The target was the ferrous iron transporter FeoA-like domain-containing protein.

Target sequence: MQTLREAKCGQTVTVVKITGEGATKRRIMDMGITKGTQIYIRKVAPLGDPVEVTVRGYELSIRKADAEIILVE

Starting minibinder sequence: MKKIVDRLIKYADELGDNFSPKDAATAVLNLPDEEPEFIDELRRAFYIWFSKNKKKMPTNKIFRREFKRFLRRHLREFLARQ

Here is the predicted structure of the unmutated complex.
Amino acid sequence: MQTLREAKCGQTVTVVKITGEGATKRRIMDMGITKGTQIYIRKVAPLGDPVEVTVRGYELSIRKADAEIILVE
Amino acid sequence: MKKIVDRLIKYADELGDNFSPKDAATAVLNLPDEEPEFIDELRRAFYIWFSKNKKKMPTNKIFRREFKRFLRRHLREFLARQ
């Protein structure tokens, strides 16, 4: 079990849990990123920020701070 | 609420034909913590709307037009419930 920030380019991971503060957690969940959601890692910038993903059929850039609170397996 | 919608429309128009679904999704995710009830509902509505309609929007030009229509419709419907 790792955070989304630690996932490697080319992997598909499954969300286990979203941690962190209520507002930040709610913001991520409102975009459809919840337990059981599959996320494909398209690209990781050199500093790990942002993480470029495909989730639920759309592409999204996820900042380091948000990626750190998304636990995946 | 109207200011938030106007900012998103302005951003979409500034990018023009380069405005993509990724740009829209990222902008919606990163909206500031203003009007949290409206913004929380906008995020959920965007996700549902895009999931249902993405195949009907094969180009960025079509997507930009439909995204602006979605934003205006969402604002109108939200205000009607107040």

Every structure and binding outcome described here was computed rather than measured.

The first round combined D40E and Y47D in the binder's third helix. D40 formed a salt bridge with target R26 but lay near the like-charged target D30, while Y47 touched the target's M31, G32 and Y58 and hydrogen-bonded to its R56. The way I saw it, the pair was a predicted loss for binding. The variant could not be placed reliably, and neither mutation could be blamed alone.

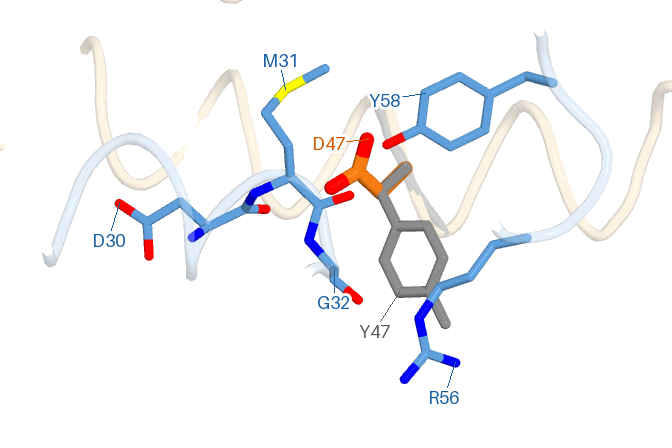
Y47D overlaid on the parent's pose, with the old side chain gray, the new one orange, and target D30, M31, G32, R56 and Y58 blue. In every panel, a dashed line is a polar contact in that particular model; a bond that most other predictions lack is treated as absent in the text.

Next, S51N changed a third-helix serine that only grazed target R56. In this variant, the predicted interaction with the target was preserved. The longer asparagine hydrogen-bonded to the backbone of R56, but with no evident benefit, so the parent stayed.

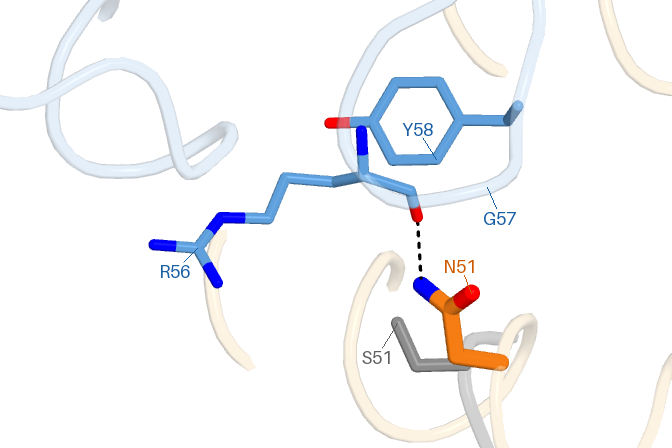
S51N beside target R56, G57 and Y58.

Y47I replaced the tyrosine lying against target M31, G32, R56 and Y58. Carrying it, the modelled complex appeared less stable than the parent. No dependable binding geometry emerged; this parent may have relied on the ring or its hydrogen bond.

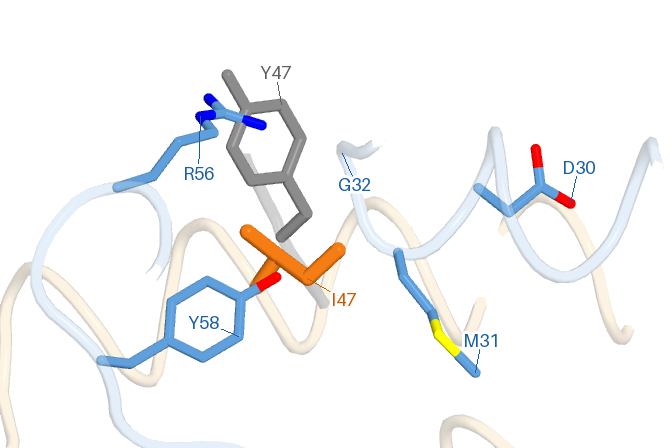
Y47I with target D30, M31, G32, R56 and Y58.

K22G, in the second helix, removed a lysine that paired with target E52 and rested on E59 and L60, near the target's positive R42. Honestly, the mutant looked like a step backward in the prediction. Its placement was uncertain, but glycine offers no side chain for these contacts and can loosen a helix.

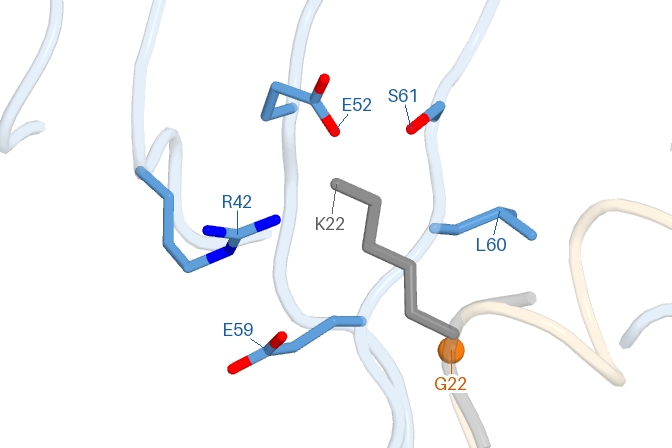
K22G near target R42, E52, E59, L60 and S61.

D40S changed the aspartate that sat by both the attractive R26 and the repulsive D30 of the target. The predicted effect on affinity was strongly beneficial, and this variant became the parent. S40 hydrogen-bonded to D30, and binder K54 gained a hydrogen bond to the backbone of target G57. Replacing charge repulsion with a hydrogen bond probably outweighed the lost salt bridge.

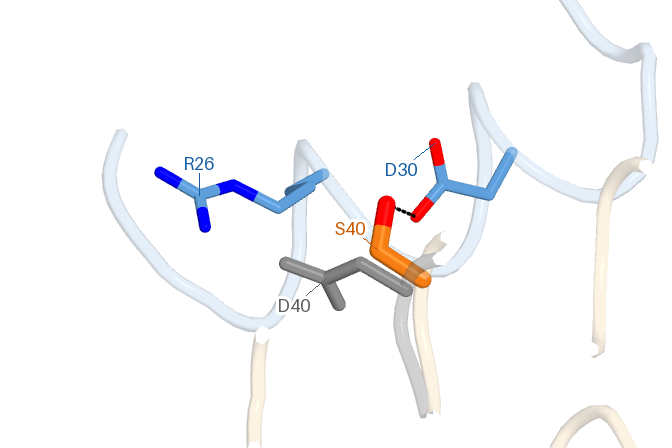
D40S with target R26 and D30.

T26L replaced a second-helix threonine that leaned on target S61 and hydrogen-bonded to its backbone. As I read the prediction, this was a large loss for binding. No trustworthy pose resulted. Leucine lacks the hydroxyl and was perhaps too bulky for such a close polar contact.

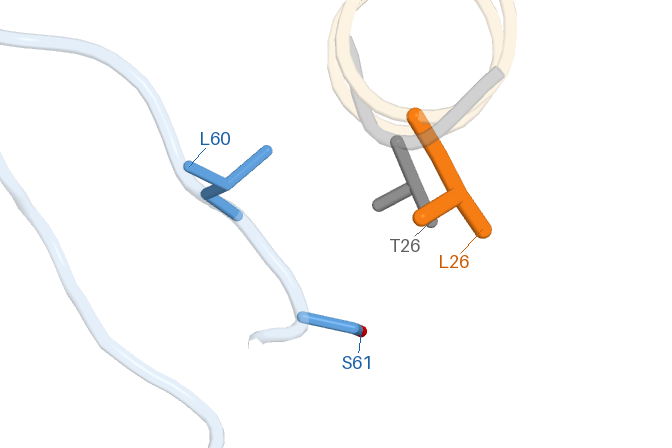
T26L beside target L60 and S61.

One position earlier, A25Y enlarged an alanine tucked against target Y58. In this variant, the computed interaction was greatly weakened. The binder had no clear placement, plausibly because a ring could not fit where a methyl group had been.

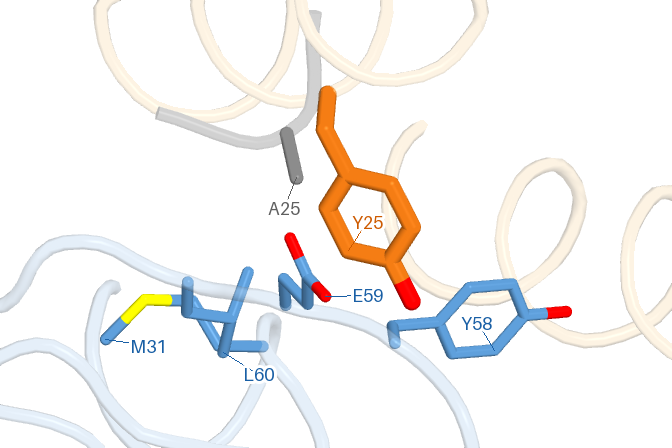
A25Y with target M31, Y58, E59 and L60.

R43K exchanged a third-helix arginine that lay across target R27, D30 and M31. With lysine there, the predicted complex appeared far less stable than the parent, and its geometry was unresolved. Since the charge was unchanged, arginine's reach and broad, flat guanidinium group probably mattered.

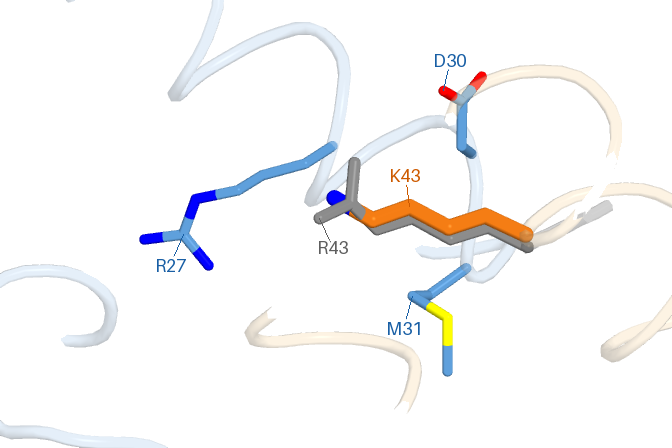
R43K overlaid on the parent's pose, with target R27, D30 and M31.

D33L altered a binder loop aspartate that just brushed target A23. Frankly, the modelled mutant looked like a long step backward. Leucine did settle against A23, so the contacts did not explain the result. The aspartate may have supported the loop's shape or complemented nearby target arginines.

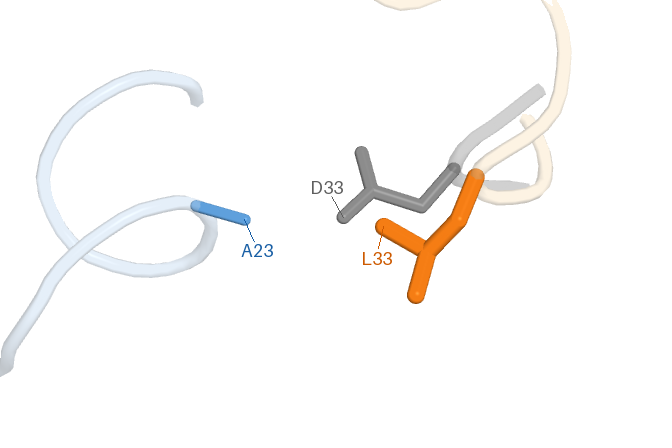
D33L next to target A23.

L29K put a charge in place of a second-helix leucine that touched target R27, M31 and L60, its backbone hydrogen-bonding to R27. The expected effect on affinity was severely detrimental. No reliable arrangement was found, consistent with the cost of burying a charge in a largely hydrophobic patch.

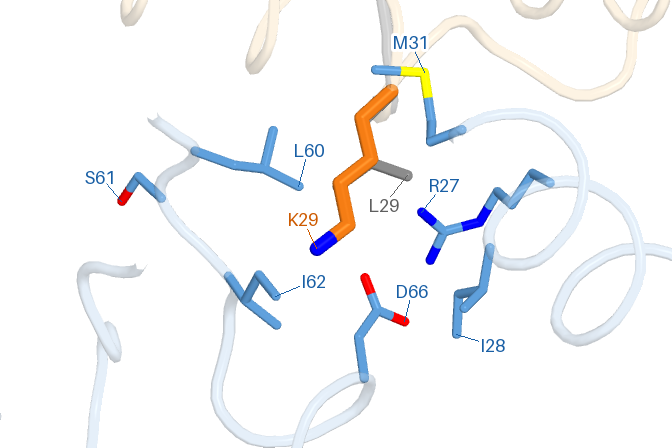
L29K overlaid on the parent's pose, with target R27, I28, M31, L60, S61, I62 and D66.

K54H changed the third-helix lysine that hydrogen-bonded to the backbone of target G57. To my eye, it was a major predicted loss for binding. Yet histidine kept that bond and touched target Y58, while binder V28 and K55 gained contacts with target M31 and G57, respectively. These contacts left the loss unexplained.

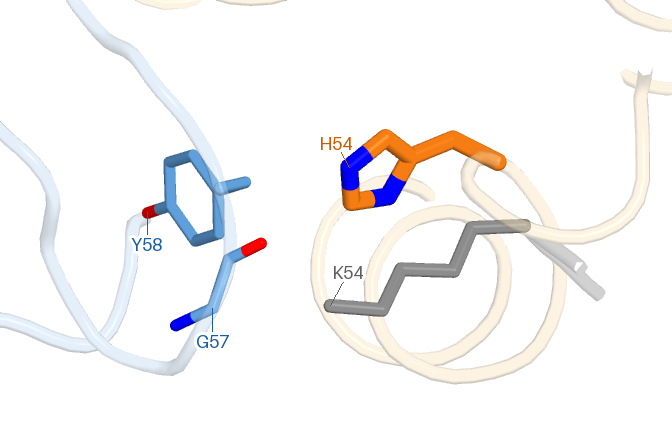
K54H beside target G57 and Y58.

The next round tried Y47I on the parent containing S40, where the tyrosine touched target M31, G32, R56 and Y58. In this variant, the predicted interaction was greatly strengthened, and the mutation was carried forward. I47 nestled against M31 and Y58, and binder R43 gained a salt bridge with target D30. The tyrosine had no hydrogen bond to R56 in this parent, so a compact hydrophobic replacement may have sacrificed less. The same mutation had fared worse alongside D40: its value depended on the rest of the binder.

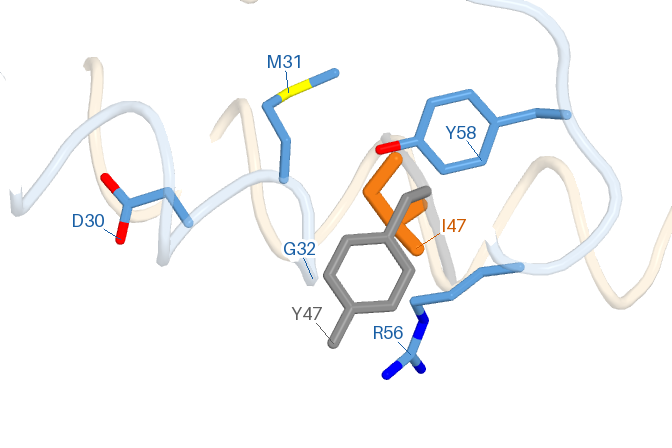
Y47I among target D30, M31, G32, R56 and Y58.

N30H replaced a second-helix asparagine in glancing contact with target R27 and D66. Carrying it, the computed complex appeared less stable than the parent. Histidine lay against target R63 instead, a shift that gave no clear reason for the decline.

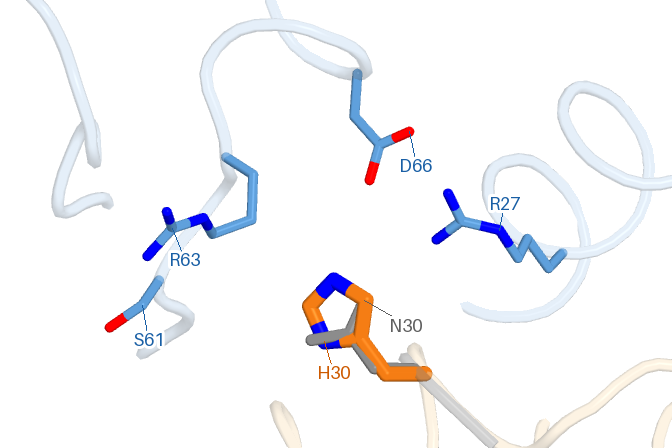
N30H with target R27, S61, R63 and D66.

R43Y changed the arginine that spanned target R27, D30 and M31 and now formed a salt bridge with D30. Honestly, this mutant looked like a serious setback in the model. Its docking was uncertain. Tyrosine could not supply the salt bridge, and together with R43K this suggested a need for arginine's particular combination of shape and charge.

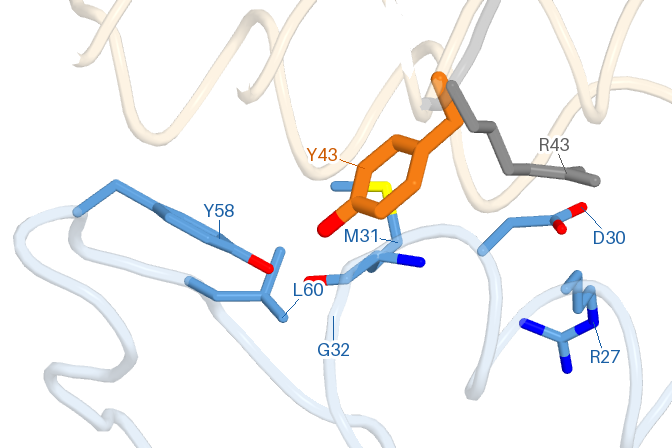
R43Y overlaid on the parent's pose, with target R27, D30, M31, G32, Y58 and L60.

A25I placed a branched side chain where alanine met target Y58. The predicted effect on affinity was strongly detrimental, and no convincing pose emerged. With tyrosine and isoleucine both disfavored, the helix probably passed too close to the target to allow a large residue.

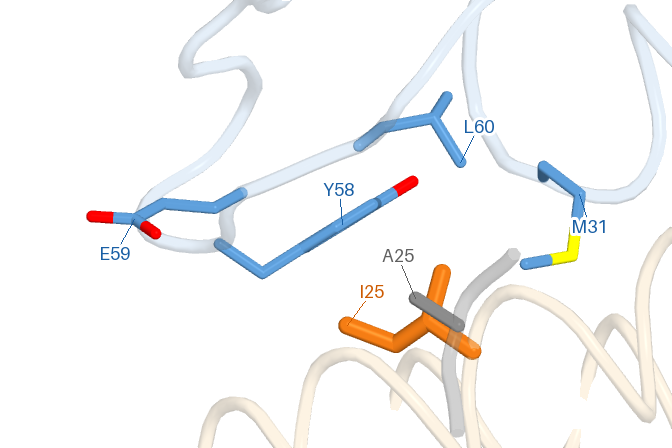
A25I near target M31, Y58, E59 and L60.

L29W enlarged the leucine seated on target R27, M31 and L60. The way I saw it, this was a loss for predicted binding. Tryptophan kept those partners, reached target I28, I33 and I62, and hydrogen-bonded to target D66, while binder V28 met M31. However, binder R43 lost its salt bridge with target D30 and sat near the positive R27. The large ring may have won its contacts at the expense of neighboring charge interactions.

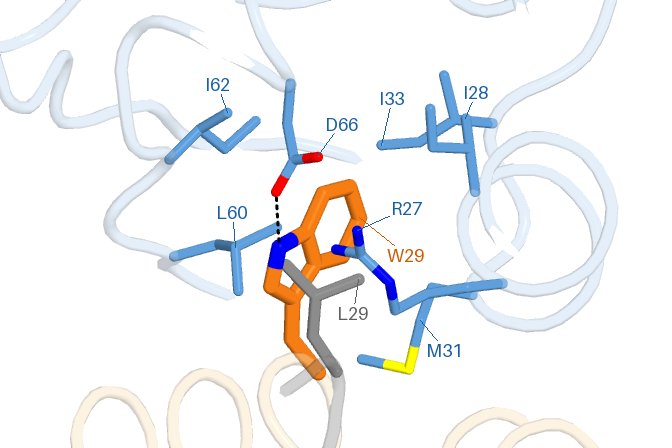
L29W among target R27, I28, M31, I33, L60, I62 and D66.

K22Y replaced the lysine that paired with target E52 and touched E59 and L60, close to target R42. In this variant, the modelled interaction was weakened. Tyrosine lay along target E59, L60 and S61, without the salt bridge. Taken with K22G, this suggested that the attraction to E52 was worth the repulsion from R42.

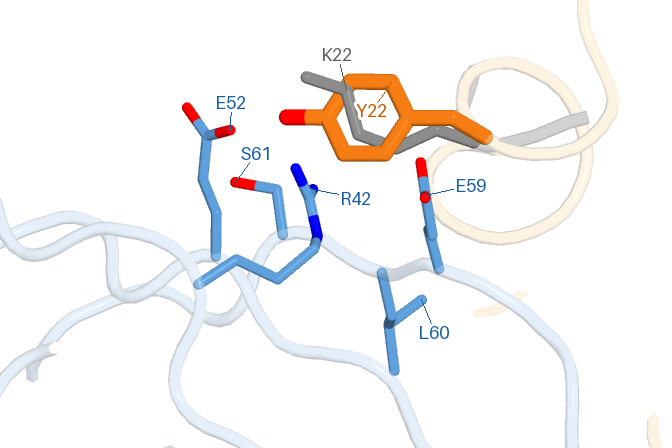
K22Y with target R42, E52, E59, L60 and S61.

V28L and S51N then came together. V28, in the second helix, only skimmed target M31, and S51 had no persistent target contact. Carrying both, the predicted complex appeared more stable than the parent, and both were kept. L28 still only skimmed M31, N51 hydrogen-bonded to the backbone of target R56, and binder L29 gained contact with target I28. The added bond and adjusted packing may both have helped, but neither mutation was tested alone on this parent.

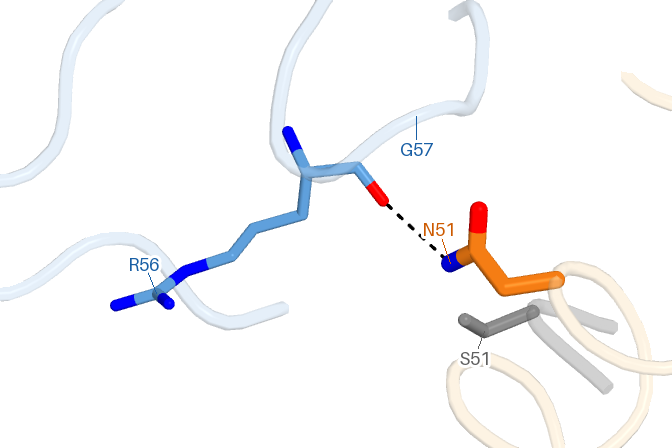
S51N beside target R56 and G57.

S40H changed the serine that hydrogen-bonded to target D30. Honestly, the mutant looked like a wash in the prediction, and serine stayed. Histidine kept the bond and pressed against D30, and binder L28 closed on target M31, but binder R44 lost its salt bridge with D30. These changes may have cancelled out.

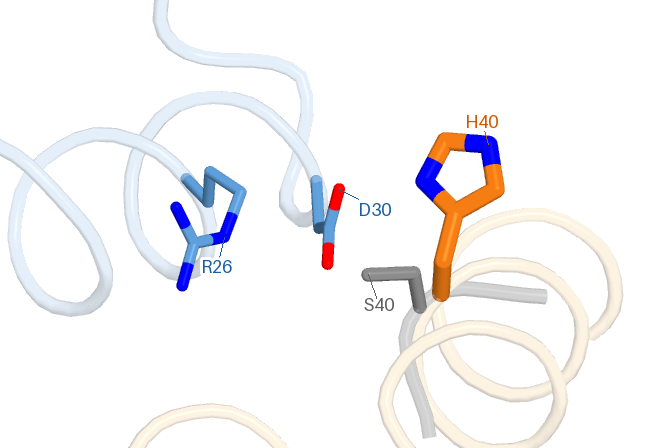
S40H with target R26 and D30.

The best design carried V28L, D40S, Y47I and S51N. It was predicted to bind far better than the start, with a confidently modelled interface.

Final sequence: MKKIVDRLIKYADELGDNFSPKDAATALLNLPDEEPEFISELRRAFIIWFNKNKKKMPTNKIFRREFKRFLRRHLREFLARQ

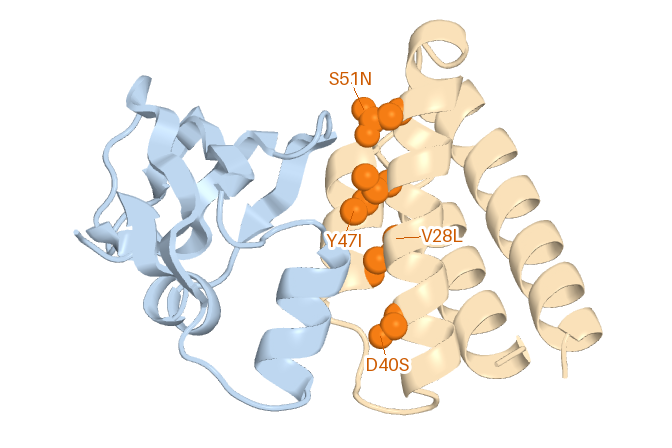
The whole final complex, with the target pale blue, the binder pale orange, and side chains that differ from the start as orange spheres.

Overall, the predictions favored a closely fitted hydrophobic center: binder L29 against target R27, I28, M31 and L60, a small A25 against target Y58, and I47 against both M31 and Y58. Isoleucine was favored only once serine occupied position 40. Binder F50 also rested on Y58 but was never varied.

Around that center, they favored matched polar partners. Target D30 was best met by a neutral hydrogen-bonding residue at binder position 40, serine or histidine, and by arginine at 43, with R44 adding another salt bridge. Binder K22 paired with target E52, and binder D33 with target R26. Binder T26, N51 and K54 hydrogen-bonded to the target backbone at S61, R56 and G57, respectively, although N51 appeared in an improved design only together with L28.

The predictions disfavored bulk at binder position 25, lysine or tryptophan at 29, aspartate at 40, histidine at 30 or 54, and every tested replacement of K22, T26, D33 and R43. They favored side chains of fitting size and charge over those that merely touched more of the target.